Target, the PTS EIIA type-2 domain of the Haemophilus influenzae multiphosphoryl transfer protein: LELSESNIHLNANAIDKQQAIEMAVSALVQAGNVENGYLQGMLARELQTSTFLGNGIAIPHGTLDTRLMVKKTGVQVFQFPQGIEWGEGNIAYVVIGIAARSDEHLSLLRQLTHVLSDEDTAAKLAKITDVAEFCAILMGE

Starting design, a 67-residue minibinder: MTAEEKKMLRIARELAIEIGEVYDALIASTDGDRSRKLERKLSVMLKIHANIIMTANEVVEENRRKQ

The site centred on the target's helical residues Leu106, Leu109 and Thr113 and on Leu53 in a loop. Charged target residues accompanied this largely nonpolar patch, including Arg45, Arg67, Asp103, Arg110, Glu119 and Asp120. The binder met it with two helices, the second supplying most of the interface. All structures and outcomes below were computed, so they are plausible predictions that no measurement has confirmed.

Round 1 applied p.Glu14Asp + p.Glu18Arg to the binder's first helix, and the variant ranked about level with the start. Glu14 had only grazed target Arg110, whereas Asp14 formed a salt bridge with it. Arg18 gave up the bridge Glu18 had made to that arginine and merely brushed it and target His114. The pairing moved along the helix, so gain and loss may have cancelled. Neither replacement was kept.

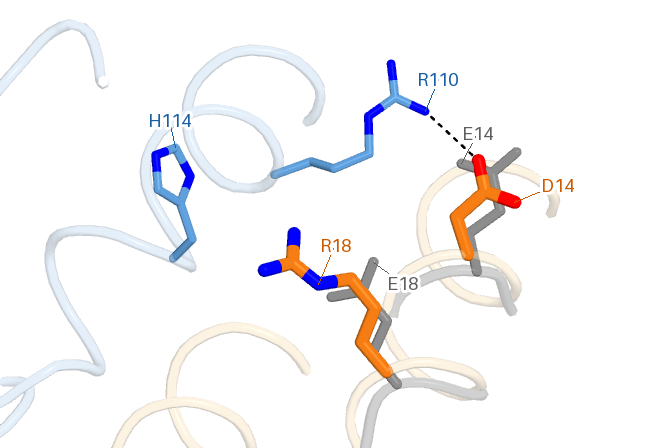
The replacements p.Glu14Asp + p.Glu18Arg beside target Arg110 and His114, with old side chains in gray, new ones in orange and target residues in blue. Dashes in these pictures mark polar contacts in a single prediction; some don't hold up in repeat predictions, and the text doesn't count them.

In round 2, p.Glu18Asp + p.Asn51Glu left the ranking about where it was. Asp18 retained the salt bridge to target Arg110 and also lay against target His114, with a hydrogen bond. On the second helix, Glu51 turned the hydrogen bond to target Arg45 into a salt bridge, bonded to target His61 and touched target Leu109. These added contacts brought no evident benefit, and the start remained the running best.

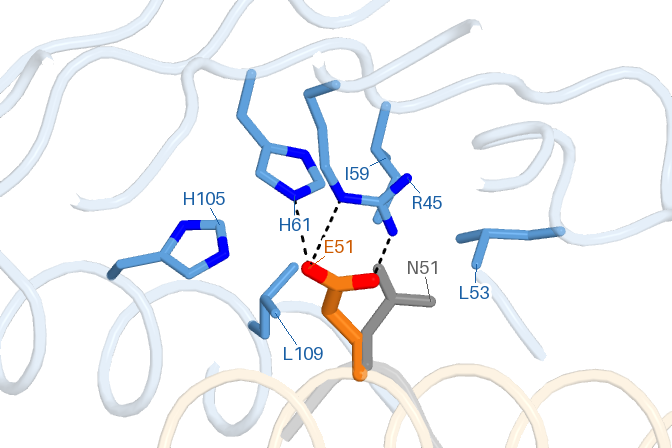
The replacement p.Asn51Glu among target Arg45, Leu53, Ile59, His61, His105 and Leu109.

Round 3, p.Glu18Asp + p.Ala56Ile, ranked slightly higher. Asp18 again paired with target Arg110 and rested on target His114. Ala56, on the second helix, had made no lasting contact, while the larger Ile56 reached target Leu106. Binder Glu14 also gained a bridge to Arg110, and binder Leu15 met target Thr113. Extra nonpolar cover on Leu106 may have helped, although neither replacement was tested alone. Both went into the new running best.

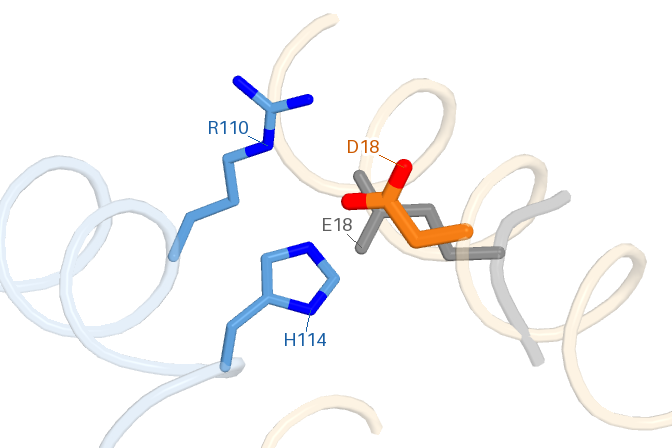
The replacement p.Glu18Asp beside target Arg110 and His114.

With p.Lys47Ala, round 4 came out about even with the running best. Both side chains lay against the target's loop residue Leu53, suggesting that this second-helix position needed neither lysine's length nor its charge. Elsewhere, binder Val44 gained contact with target Asn55 and binder Asp18 lost its bridge to target Arg110. Lys47 stayed.

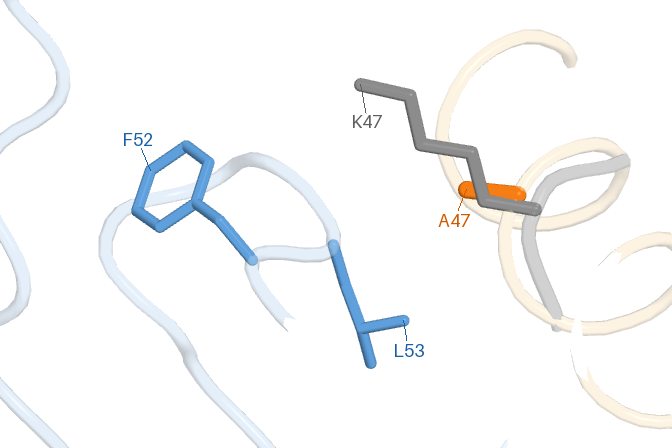
The replacement p.Lys47Ala next to target Phe52 and Leu53.

Round 5 introduced p.Lys7His, and the ranking hardly moved. Lys7, early in the first helix, had formed a salt bridge with target Asp103. Histidine, usually uncharged, stayed against the aspartate without that pairing, so the bridge probably contributed little. The replacement was dropped.

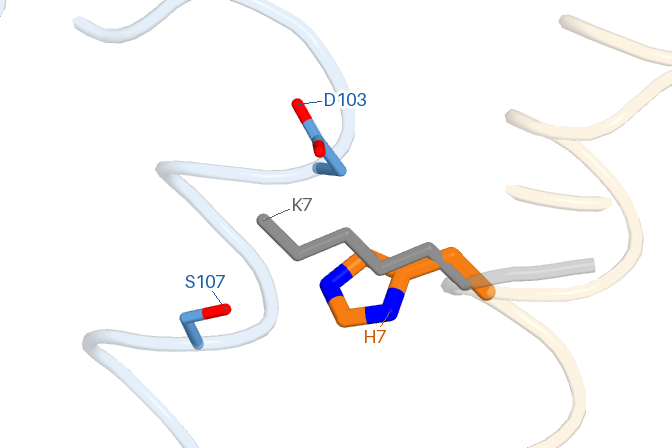
The replacement p.Lys7His with target Asp103 and Ser107.

Round 6 combined p.Arg40Gln + p.Ile52Met on the second helix and ranked far higher. Ile52 had contacted only Leu106 of the target, whereas the longer, unbranched Met52 extended across Leu106, Leu109 and Arg110. Gln40 exchanged the arginine's salt bridge to target Glu119 for a hydrogen bond to Asn55 in a target loop, and binder Arg36 took over the bridge. Binder Asn51 also gained contacts with target His105 and Leu109. Better filling of the central patch is a plausible explanation, but the shares of the two replacements could not be separated. Both were carried forward.

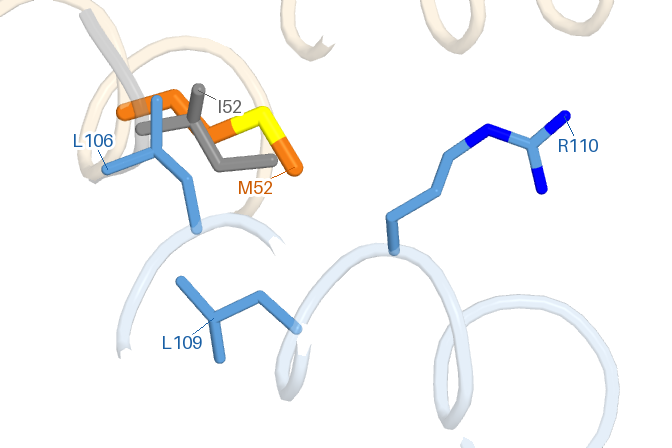
The replacement p.Ile52Met against target Leu106, Leu109 and Arg110.

In round 7, p.Asn51Glu + p.Glu62Asp ranked much like the new running best. Asn51 had hydrogen-bonded to target His105; Glu51 instead bonded to target His61 and paired with target Arg45, while still touching target Leu109. Near the end of the second helix, Asp62 preserved the glutamate's contact with target Leu64 and its bridge to target Arg67, so the shorter acid appeared sufficient. Neither was retained.

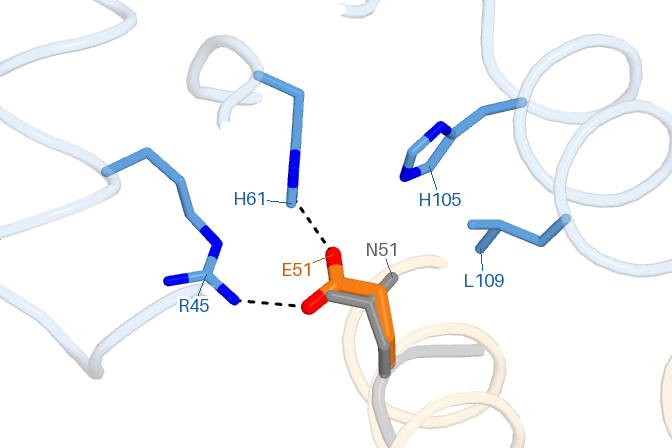
The replacement p.Asn51Glu with target Arg45, His61, His105 and Leu109.

Round 8 tested p.Met52Glu, which ranked lower. Glu52 still touched target Leu106 but lost methionine's contacts with Leu109 and Arg110, and it formed no salt bridge with that arginine. Binder Ile11, Leu15 and Asn51 lost packing as well. A carboxylate is costly to remove from water and likely suited this leucine surface poorly. Met52 stayed.

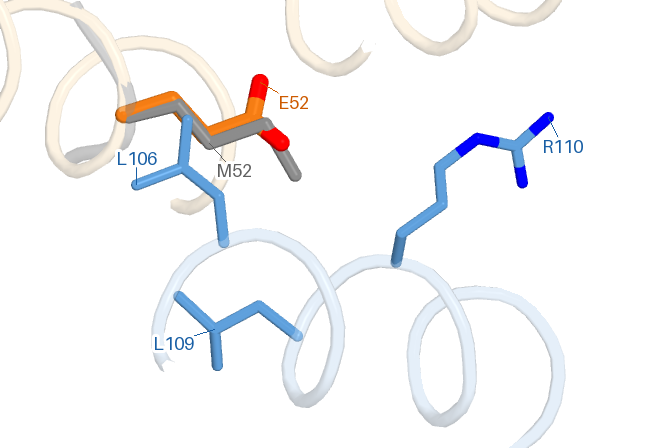
The replacement p.Met52Glu against target Leu106, Leu109 and Arg110.

The ranking was essentially unchanged by p.Glu4Asn in round 9. Glu4, at the start of the first helix, had sat near the similarly charged target Asp103. Neutral Asn4 rested against that residue and hydrogen-bonded to target Ser102. The apparent repulsion may have been too weak to matter, and the running best kept Glu4.

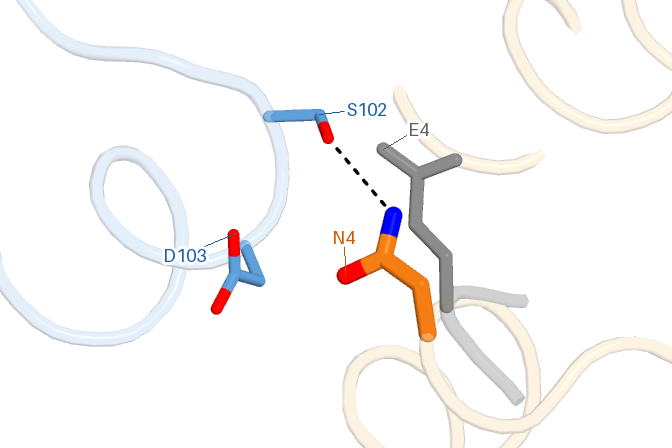
The replacement p.Glu4Asn near target Ser102 and Asp103.

Round 10, p.Met8Asn, ranked on a par with the running best. From the first helix, Met8 had covered target Ser102, Asp103 and Leu106, of which the smaller, polar Asn8 kept only Leu106. Binder Lys7 traded its salt bridge with Asp103 for a hydrogen bond to that residue's backbone. Methionine's wider reach seemed dispensable here, but the replacement was not adopted.

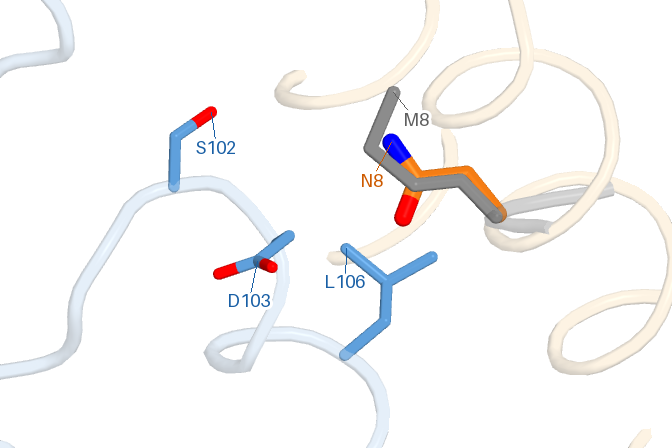
The replacement p.Met8Asn with target Ser102, Asp103 and Leu106.

Round 11 tried p.Asn51Glu alone, with no appreciable change in rank. Glu51 kept asparagine's contacts with target His105 and Leu109 and added a bridge to target Arg45 and a hydrogen bond to target His61. Meanwhile, binder Ile48 lost contact with Leu109. That loss, or the cost of partly burying a charge, may have offset the new interactions. Asn51 remained.

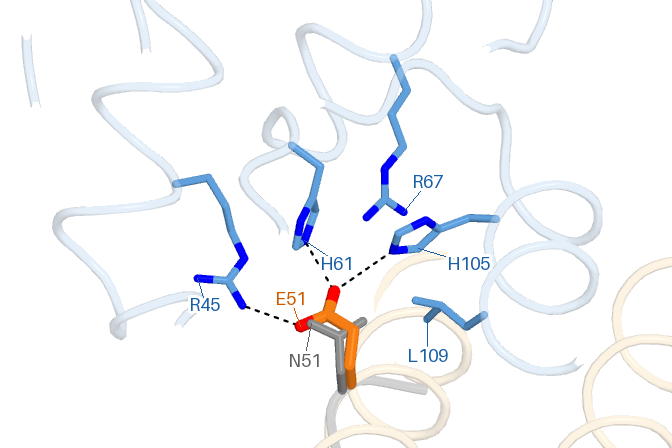
The replacement p.Asn51Glu amid target Arg45, His61, Arg67, His105 and Leu109.

In round 12, p.Val59Phe lowered the ranking. Val59, late in the second helix, had only skimmed target Leu64 and Ser102, and Phe59 pressed on both. However, binder Glu62 came close to the like charge of target Asp65, and binder Ile11 lost contact with target Ser107. The ring may have been too bulky for the space and shifted the binder's seating. Valine was retained.

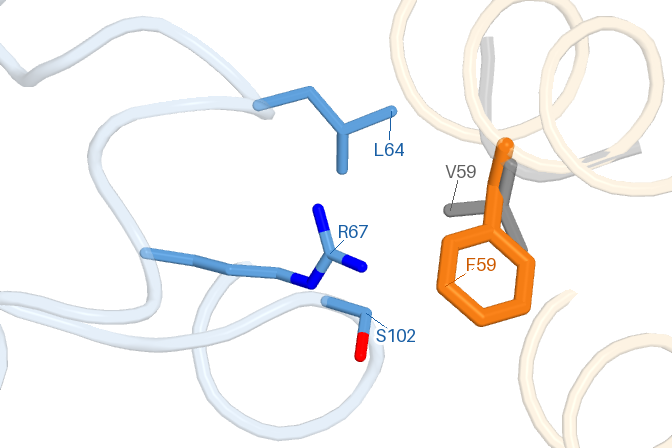
The replacement p.Val59Phe beside target Leu64, Arg67 and Ser102.

Round 13 brought p.Lys41Phe and ranked about the same as the running best. Lys41, on the second helix, had lain against target Ser117 and hydrogen-bonded to it. The ring could not make that bond but spread over target His114, Ser117 and Asp118. Broader contact on this polar stretch seemed an even trade, and Lys41 stayed.

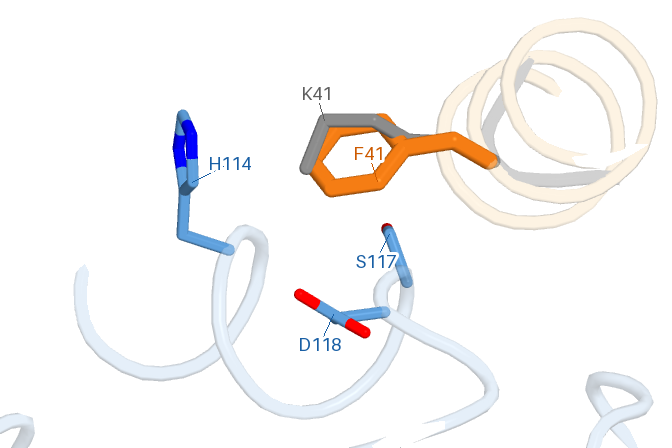
The replacement p.Lys41Phe with target His114, Ser117 and Asp118.

For p.Lys7Tyr + p.Asp18Tyr, in round 14, the rank held roughly steady. Tyr7 lost the salt bridge to target Asp103 but still touched it and hydrogen-bonded to target Ser107. Tyr18 lost the bridge to target Arg110 while keeping the hydrogen bond and packing with target His114. Neither charge pair appeared essential, at least with tyrosines in their place. The running best was unchanged.

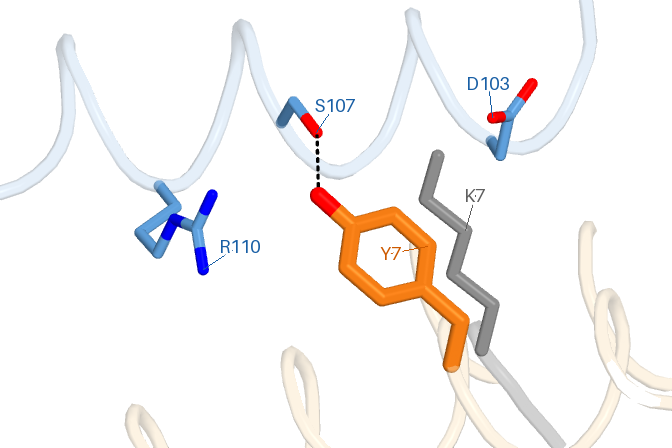
The replacement p.Lys7Tyr near target Asp103, Ser107 and Arg110.

Round 15 made p.Leu15Gln, which ranked neither clearly higher nor lower. Leu15, on the first helix, had rested on target Thr113. Gln15 preserved that contact and added hydrogen bonds to target Arg110 and Thr113. Such bonds often just replace bonds to water, which could explain the lack of gain. Leu15 was kept.

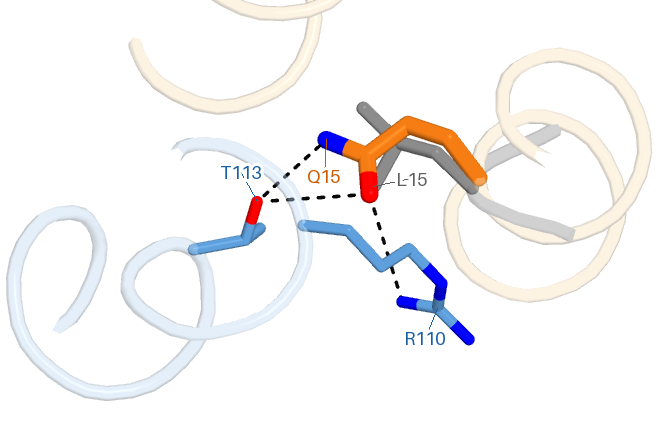
The replacement p.Leu15Gln beside target Arg110 and Thr113.

With p.Ile56Phe, round 16 ranked slightly higher. Ile56 had touched target Leu106, yet Phe56 made no consistent target contact, so its own contacts did not explain the result. Binder Thr55 gained packing with target His105, and binder Glu4 with target Ser102, which might reflect a small adjustment of the helices. Phe56 joined the running best.

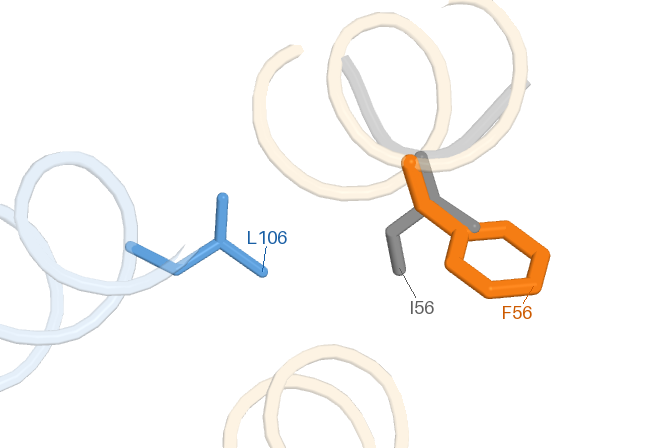
The replacement p.Ile56Phe with target Leu106.

Round 17 paired p.Asn51Gln + p.Glu58Ala on the second helix, and the variant ranked lower. The longer Gln51 hydrogen-bonded to target Arg45 and His61 but gave up asparagine's bond to target His105 and its contact with target Leu109. Ala58 touched target Leu64, as Glu58 had. The loss of Leu109, which the tolerated Glu51 had always contacted, may have mattered, though the alanine could also have been responsible. Both were discarded.

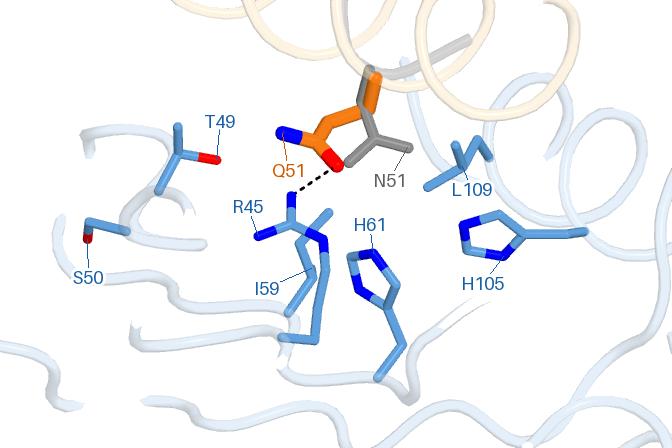
The replacement p.Asn51Gln among target Arg45, Thr49, Ser50, Ile59, His61, His105 and Leu109.

In round 18, p.Glu4Gln + p.Glu62Phe roughly matched the running best. Gln4 hydrogen-bonded to target Asp103 instead of Ser102 and removed the like-charge pairing. Phe62 stayed on target Leu64 but lost the bridge to target Arg67. Both ends of the binder seemed tolerant, although opposing effects could have cancelled. Neither replacement was carried forward.

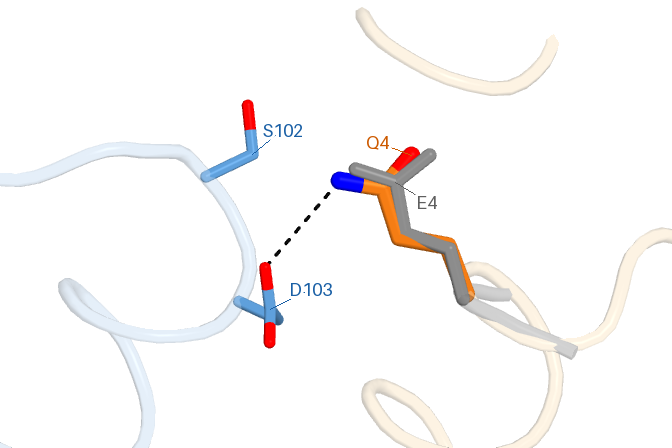
The replacement p.Glu4Gln near target Ser102 and Asp103.

The overall best was the design from round 16. It differed from the start by p.Glu18Asp + p.Arg40Gln + p.Ile52Met + p.Ala56Phe, ranked far higher than the start and had a confidently predicted interface.

Final design: MTAEEKKMLRIARELAIDIGEVYDALIASTDGDRSRKLEQKLSVMLKIHANMIMTFNEVVEENRRKQ

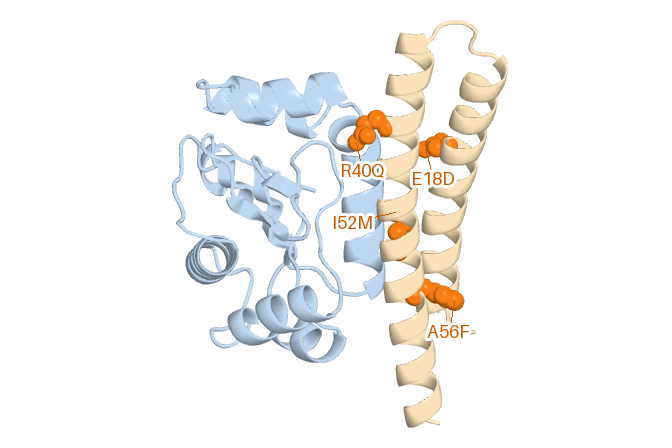
The whole final complex, with the target in pale blue, the binder in pale orange and the side chains that differ from the start as orange spheres.

For this target, the predictions favored a nonpolar binder face over Leu53, Leu106, Leu109 and Thr113. Binder Val44, Met45, Ile48 and Met52 supplied it from the second helix, with Thr55 alongside and Ile11 from the first helix, though of these only position 52 was varied. A long, flexible, nonpolar side chain was preferred there, and the largest rise came when methionine arrived together with Gln40, a neutral hydrogen-bonding partner for target Asn55. Binder position 51 accepted asparagine or glutamate, each combining polar bonds with contact on target Leu109. At position 56, phenylalanine was slightly preferred to isoleucine, apparently indirectly.

Around this core, the final design set Asp18 against target Arg110, Glu62 against target Arg67, and Lys7, Arg36 and Lys37 against the target's acids. The predictions were forgiving at binder positions 4, 7, 8, 15, 18, 41, 47 and 62, and added hydrogen bonds or salt bridges were no reliable route to a higher rank. They disfavored an acid at position 52, a bulky ring in place of Val59, and the combination of Gln51 with Ala58.